The target is the substrate-binding protein of a LysR family transcriptional regulator from Staphylococcus, and the binder is a 63-residue miniprotein.

Target sequence: MCYEYWFDEPFELVFSKNHPLAQSETINLNDLQQQHFYLLEPPGDTFDFKKNQIDPKQMDLSYVKDRESIMNFIATSDNVAICPQSYMKKVNSDIYPHIQLPNASRTIGIYAKKQYHIDNFFNILQISK

Starting binder sequence: MSPSNAIVIPLNLGSEDEDDKVYLAITPDGNPETVEKAFEEQKEKYTLEESRKRLEEFLDEMF

Predicted complex (target, then binder):
Amino acid sequence: MCYEYWFDEPFELVFSKNHPLAQSETINLNDLQQQHFYLLEPPGDTFDFKKNQIDPKQMDLSYVKDRESIMNFIATSDNVAICPQSYMKKVNSDIYPHIQLPNASRTIGIYAKKQYHIDNFFNILQISK
Amino acid sequence: MSPSNAIVIPLNLGSEDEDDKVYLAITPDGNPETVEKAFEEQKEKYTLEESRKRLEEFLDEMF
């Protein structure tokens, strides 16, 4: 089987407009360690604290089955979520302010039995662009 | 808890030949071993209809 990298997608930290972080333009590690996180149950968004050398056992986490529930929970609390940047393009930022997490992304790639299937995929995508 | 933190979605839904299938792979780090593990766990888990739904959701998020 062959694998080819396509692109990375950043993650966003998401919170309510009344959250203390709504006054900040950036976020540091200390701010993250003080938060309660709502995350999708794995594989979820494929977010991984360990990619950034953060032990998830030291974080305050709740795993939830669906995104709508997460968004409702953070809208009425001082809790936070982590969402892919593409998802946040479709969300009202006045209700859900968000800050891009530094050095946090997921990787999108193409997987196939033969390399020429992957090459064909990218050729088609370039034509349809 | 799942041992795999990756998502593998078939892209060529019109082909019945497994040798011709192309998959979207979503992982924390792009590690081919992580993709292969997720593929083996997921390849017979989803019906054609479920795979189409997962692909449509991904495309709606990205575009």

The site centres on a target strand running from Ser105 to Ala112, with the Pro43 to Asp48 loop toward one end, the helical His117 and Phe121 toward the other, and Tyr3, Trp6 and Phe7 nearby. The binder's second strand pairs with that target strand through backbone hydrogen bonds from Tyr23, Ala25 and Thr27, and its two helices add flanking contacts. All structures and binding outcomes here are computed, not measured. Each step mutates the baseline, the best binder so far.

Should asparagine in place of Leu24 and tryptophan in place of Ile26 be adopted, the target is predicted to be held far more weakly. Both lie on the pairing strand. Leu24 rests against the target's Trp6 and Ile108, whereas the polar asparagine only grazes the site. Tryptophan keeps the partners of Ile26, so the lost hydrophobic contact at 24 is the more visible suspect.

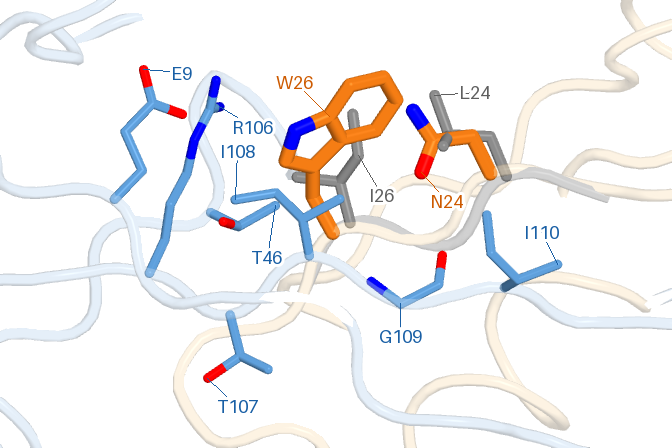
Tryptophan at 26 and asparagine at 24 near the target's Thr46, Arg106 and Ile108, with old side chains gray, new ones orange and target residues blue. Dashes in these pictures mark polar contacts in a single prediction; the discussion ignores those that don't recur across predictions.

With valine in place of Asn5 and alanine in place of Asp29, the binder is expected to hold the target far less firmly, and no reliable complex emerges. Both are loop positions. Asn5 touches the target's Thr46 and hydrogen-bonds to its Phe47 backbone, which a valine side chain cannot do. Asp29 has little contact to lose, though its share of the effect is unknown.

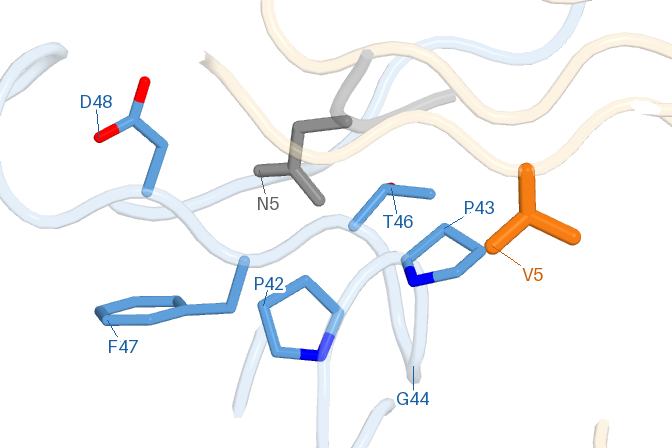
Valine at 5, laid onto the baseline pose, beside the target's Thr46 and Phe47.

Aspartate in place of Leu24, tyrosine in place of Val35, aspartate in place of Glu36 and asparagine in place of Glu61 make predicted binding far worse, with no dependable placement. The helical glutamates are peripheral to begin with. More plausibly, a charge at 24 is unwelcome beside the target's Trp6 and Ile108, or the larger residue at 35 crowds its Tyr3 and Tyr111.

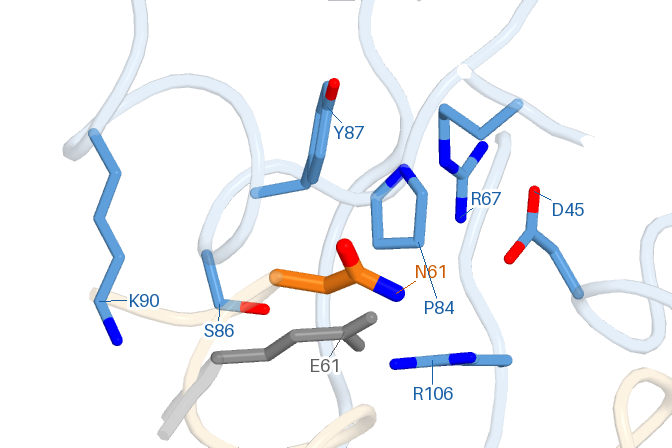
Asparagine at 61, laid onto the baseline pose, near the target's Ser86, Tyr87 and Lys90.

Judged against the baseline, a variant with valine in place of Asn5 and lysine in place of Ala25 has a far looser modelled hold, and its position is uncertain. Ala25 bonds to the backbone of the target's Gly109 and fits against Tyr3, where a long, charged side chain may lack room. Valine at 5 again removes a hydrogen-bonding group, so the cause cannot be assigned.

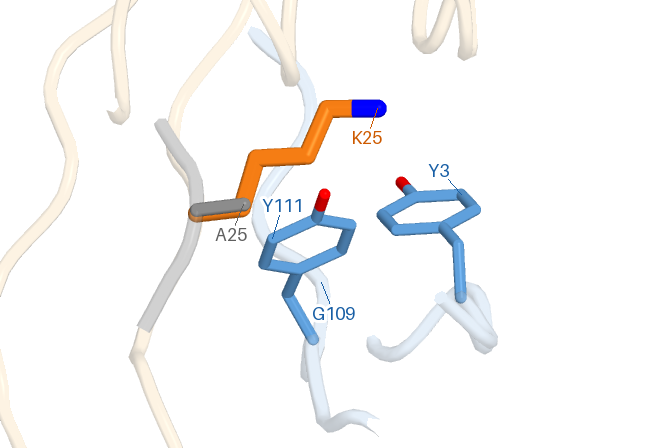
Lysine at 25 among the target's Tyr3, Gly109 and Tyr111.

Should glycine in place of Leu24 and leucine in place of Ile26 be adopted, the predicted grip becomes far weaker. Glycine offers nothing to the target's Trp6 and Ile108, and it favors strands poorly. Leu26 now meets those residues but leaves Thr46 and Arg106, suggesting that the two isomers are not interchangeable here.

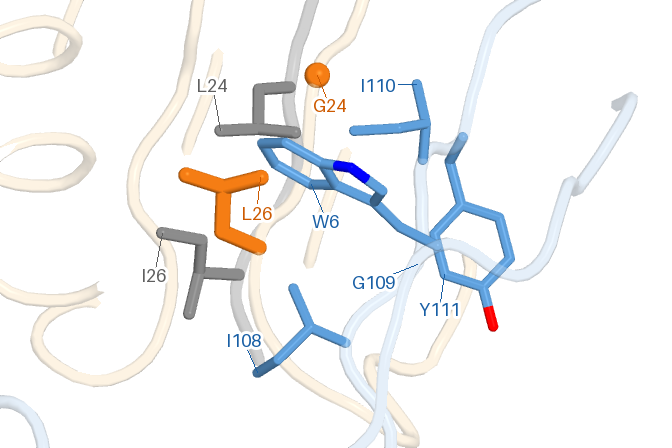
Leucine at 26 and glycine at 24 near the target's Trp6 and Ile108, with the old binder laid onto the new pose.

With histidine in place of Asn5, threonine in place of Tyr23, asparagine in place of Glu36 and threonine in place of Phe63, the binder is predicted to hold the target less firmly. His5 turns from the target's Thr46 and Phe47 to Pro42 and Pro43. Thr23 preserves strand pairing but loses the side-chain contact with the target's Tyr111, and binder residues 24 and 26 both leave Ile108. New contacts from the binder's second helix and terminus apparently do not compensate.

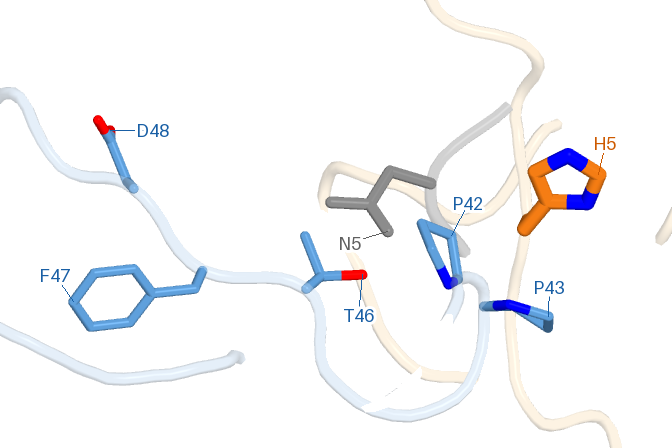
Histidine at 5 near the target's Pro42, Pro43 and Thr46.

Asparagine in place of Ile7 and valine in place of Ile26 make computed binding better, and the variant becomes the baseline. Asn7, on the first strand, stays against the target's Pro43 and adds a hydrogen bond to the Gly44 backbone. Valine, β-branched like isoleucine, keeps the target's Thr46, Arg106 and Ile108. The binder's Glu61 also gains a salt bridge to the target's Arg67 and contact with Tyr87, despite nearing the like-charged Asp45.

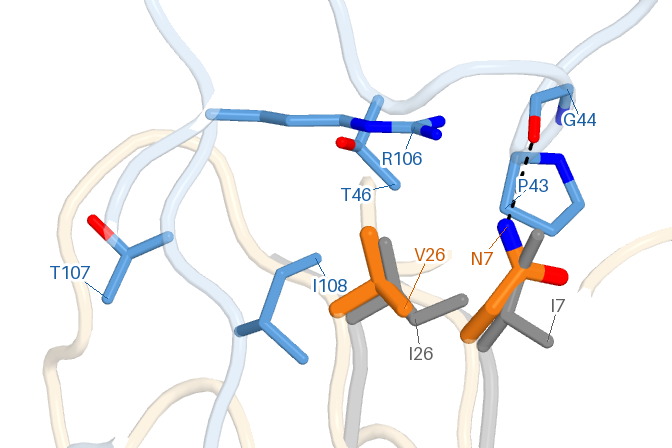
Valine at 26 and asparagine at 7 with the target's Pro43, Gly44, Thr46 and Ile108.

Relative to this baseline, the variant with isoleucine in place of Val22 and aspartate in place of Glu57 has a firmer predicted hold, and both mutations are carried forward. In the loop before the pairing strand, Val22 reaches only the target's His117, while the longer isoleucine also meets Ala112 and Phe121. Helical position 57 makes no lasting contact in either form, so fuller hydrophobic packing at 22 is the likelier explanation.

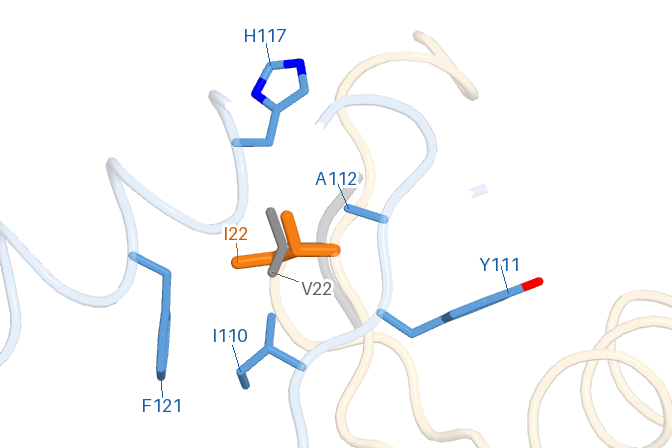
Isoleucine at 22 beside the target's Ala112, His117 and Phe121.

Should leucine in place of Asn5, lysine in place of Asp19, leucine in place of Ile22 and glutamine in place of Val26 be adopted, the target is expected to be held more weakly. Reversing the charge at loop position 19 removes the salt bridge to the target's Lys113. Gln26 retains only the target's Ile108, and Leu5 gives up the bond to Phe47. Leu22 remains well surrounded, exchanging the target's Ala112 for Ile110 and Ile118.

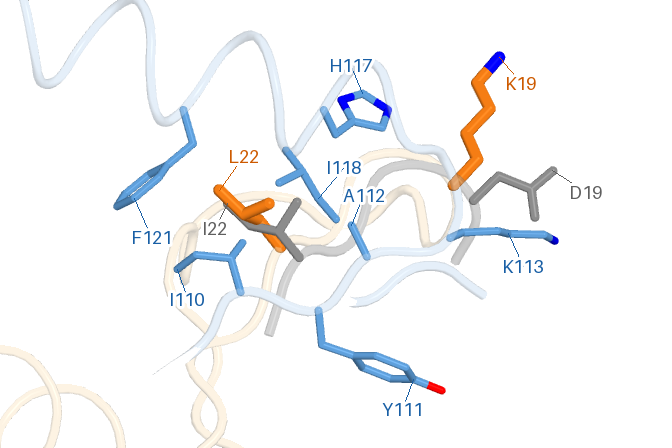
Leucine at 22 and lysine at 19 near the target's Ile110, Lys113, His117 and Phe121.

With aspartate in place of Tyr23 and tyrosine in place of Pro28, the modelled binder holds the target far less firmly. The pose shifts, and Asp23 pairs with the target's Lys113 instead of Tyr111, forming a salt bridge as well. Tyr28, just past the strand, loses proline's contact with the target's Asp48 and its backbone bond to Lys51. The new ion pair seems a poor return for the displaced strand.

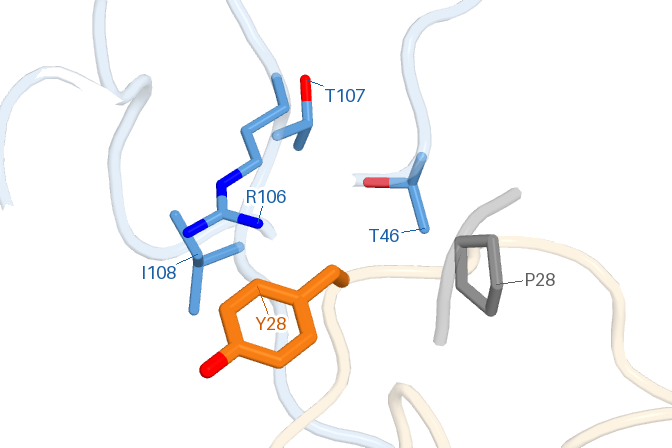
Tyrosine at 28 near the target's Thr46, Arg106 and Ile108, with the old binder laid onto the new pose.

Serine in place of Ala6 and isoleucine in place of Asn7 make predicted binding worse. Position 6 stays at the fringe of the interface. Isoleucine still touches the target's Pro43 and Thr46 but cannot hydrogen-bond to Gly44. Since the reverse change accompanied an earlier gain, a small, neutral, polar residue appears to suit this edge of the site.

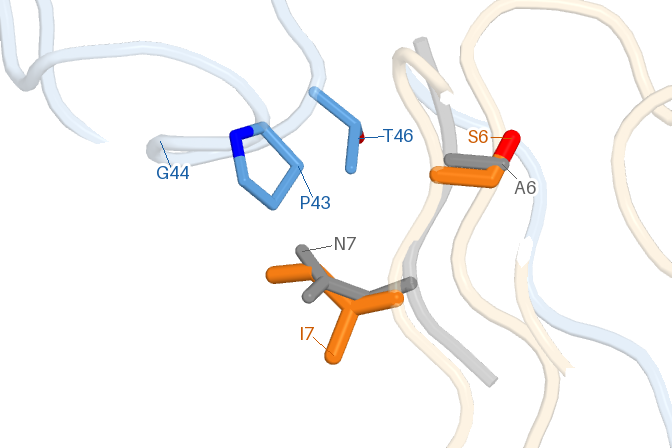
Isoleucine at 7 and serine at 6 beside the target's Pro43, Gly44 and Thr46.

Against the baseline, a variant with arginine in place of Asn7, methionine in place of Ile22, alanine in place of Val35 and leucine in place of Phe39 has a looser computed hold. Arg7 loses the bond to the target's Gly44 and brings positive charge near Arg106. The smaller first-helix residues keep the target's Tyr111 but release Tyr3 and Met1. Met22 retains its partners and adds the target's Ile110, so the loss probably arises elsewhere.

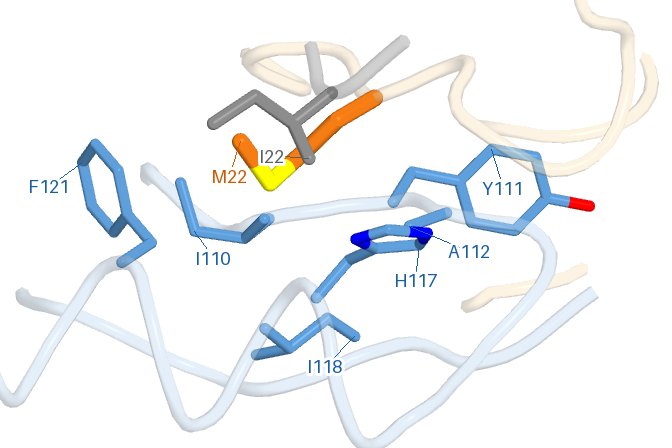
Methionine at 22 among the target's Ile110, Ala112, His117 and Phe121.

Should threonine in place of Leu24, tyrosine in place of Val26, tryptophan in place of Asp29 and tryptophan in place of Met62 be adopted, predicted binding is far weaker, and the binder cannot be placed with confidence. Threonine shortens the side chain facing the target's Trp6. Large rings may also overfill the space by its Ile108, where Val26 sits, or by Phe7 and Glu9, where the second helix presents Met62.

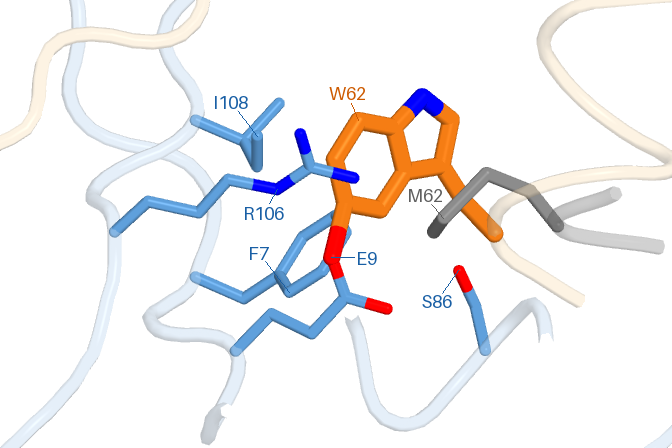
Tryptophan at 62 near the target's Phe7, Glu9 and Ser86.

With leucine in place of Asp19, tyrosine in place of Pro28, isoleucine in place of Phe39 and glutamine in place of Phe63, the binder is expected to hold the target far less firmly. Leu19 abandons the target's Lys113 and His117, Ile39 loses Met1, and Gln63 makes no stable contact. Tyr28 touches the target's Asp48 and Lys51 but again lacks the backbone bond, hinting that proline's rigidity sets this loop.

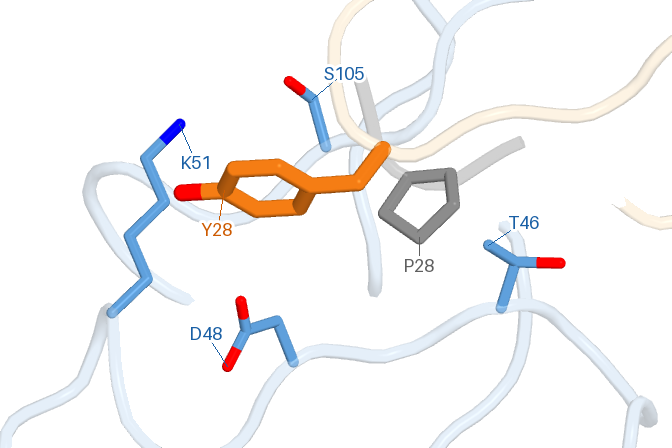
Tyrosine at 28 beside the target's Thr46, Asp48 and Lys51.

Glycine in place of Ala6, isoleucine in place of Val26, tyrosine in place of Phe39 and glutamate in place of Asp60 make modelled binding better, giving a new baseline. Ile26 keeps valine's partners, Tyr39 stays on the target's Tyr111, and Glu60 preserves a backbone bond to Lys90. Met62 gains the target's Ser86, yet Asn5 and Asn7 lose their hydrogen bonds, which are evidently dispensable here. The contacts do not clearly explain the improvement.

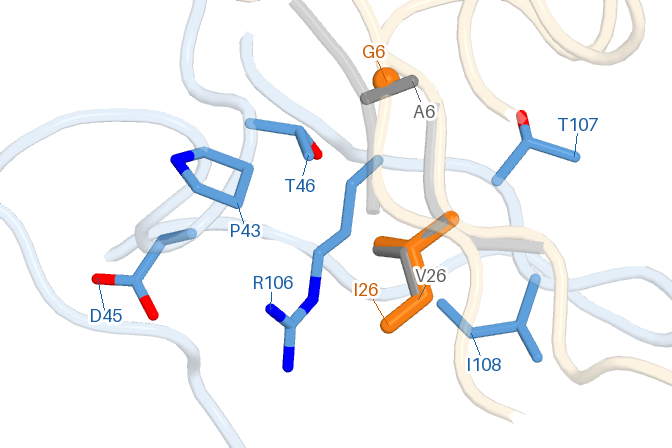
Isoleucine at 26 and glycine at 6 near the target's Pro43, Thr46, Arg106 and Ile108.

Judged against that baseline, the variant with leucine in place of Ser4, phenylalanine in place of Asn7, isoleucine in place of Met62 and lysine in place of Phe63 has a far looser predicted hold. Leu4 stays out of contact, and the new ring at 7 reaches the target's Thr46 as Ile26 leaves it. Ile62 trades the target's Glu9 and Ser86 for Trp6, while Lys63 loses a backbone bond to Lys90. Isoleucine may lack methionine's flexible reach.

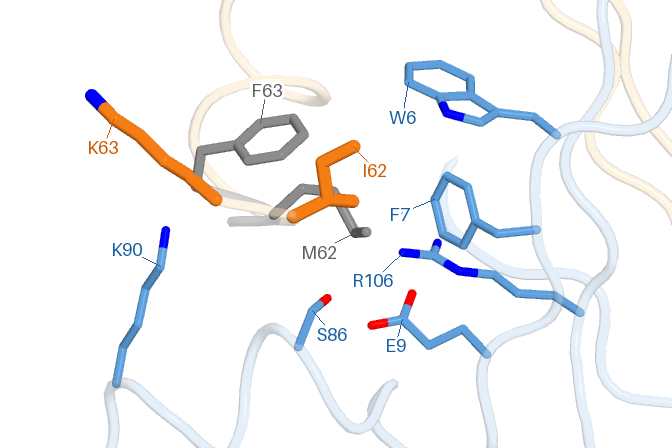
Isoleucine at 62 and lysine at 63 near the target's Trp6, Phe7, Ser86 and Lys90.

Should aspartate in place of Asn7, arginine in place of Thr27, isoleucine in place of Met62 and tyrosine in place of Phe63 be adopted, the target is predicted to be held far more weakly. The binder moves, although Arg27 still pairs with the target's Thr107. Asp7 leaves the target's Pro43, Ile62 again loses Glu9 and Ser86, and Tyr63 moves from Lys90 to Trp6 and Leu125. The shift prevents blaming any one mutation.

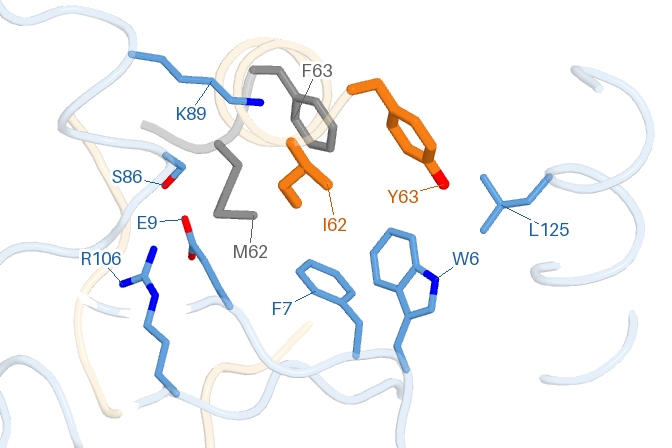
Isoleucine at 62 and tyrosine at 63 near the target's Trp6, Phe7, Lys89 and Leu125.

With glutamine in place of Glu18 and asparagine in place of Met62, the computed hold is less firm. Loop residue Glu18 only brushes the target's Lys113, which points to position 62. Asparagine hydrogen-bonds to the target's Ser86 and Arg106 but forfeits packing against Phe7 and Glu9, and the polar bonds appear not to repay that loss.

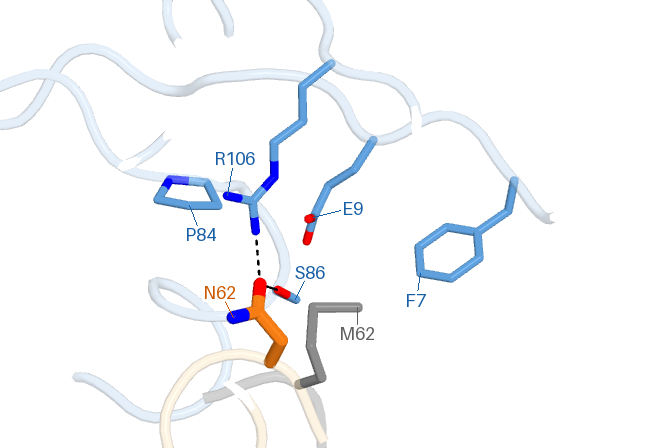
Asparagine at 62 with the target's Phe7, Glu9, Ser86 and Arg106.

Serine in place of Lys21 and arginine in place of Glu60 leave predicted binding about the same, and the baseline stands. Loop position 21 only skims the target in either form. Residue 60 bonds to the target's Lys90 through its backbone, which probably explains why reversing its charge is tolerated.

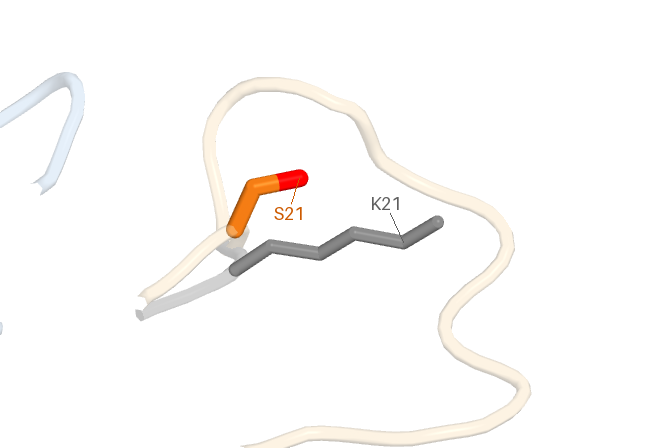
Serine at 21, with no target residue close enough to be drawn.

The best design overall carries glycine at 6, asparagine at 7, isoleucine at 22, tyrosine at 39, aspartate at 57 and glutamate at 60, with position 26 restored to isoleucine. Its interface is modelled with confidence, and it is predicted to bind far better than the starting design.

Final binder sequence: MSPSNGNVIPLNLGSEDEDDKIYLAITPDGNPETVEKAYEEQKEKYTLEESRKRLEDFLEEMF

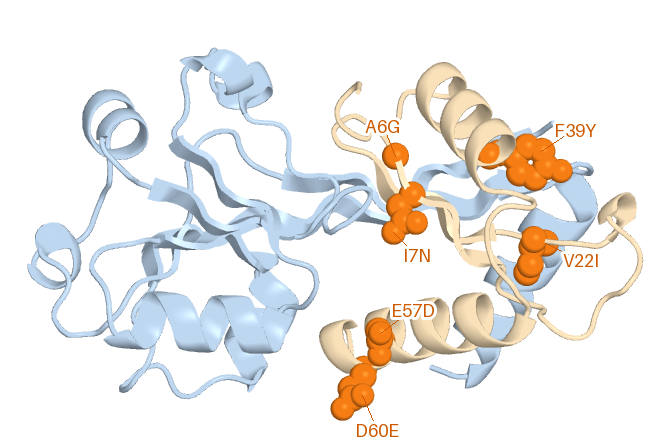
The whole final complex, with the target pale blue, the binder pale orange and side chains that differ from the start as orange spheres.

Because every mutation came with others, the preferences at single positions are inferences. The predictions favor a strand paired with the target's Thr107, Gly109 and Tyr111. Along it, they favor tyrosine at 23 against the target's Tyr111, leucine at 24 against Trp6, a small residue at 25 by Tyr3, and isoleucine or valine at 26 among Thr46, Arg106 and Ile108, with proline at 28 beyond.

Around that strand, they favor isoleucine at 22 against the target's His117 and Phe121, aspartate at 19 for Lys113, and asparagine at 7 beside Pro43. The helices do best with valine at 35 and an aromatic residue at 39 by the target's Tyr111, glutamate at 61 for Arg67, and methionine at 62 across Phe7, Glu9 and Ser86. Positions 21 and 60 appear permissive. The predictions argue against polar residues or glycine at 24, large rings at 26 or 28, charge or bulk at 7, and exchanging the hydrophobic contact at 62 for hydrogen bonds.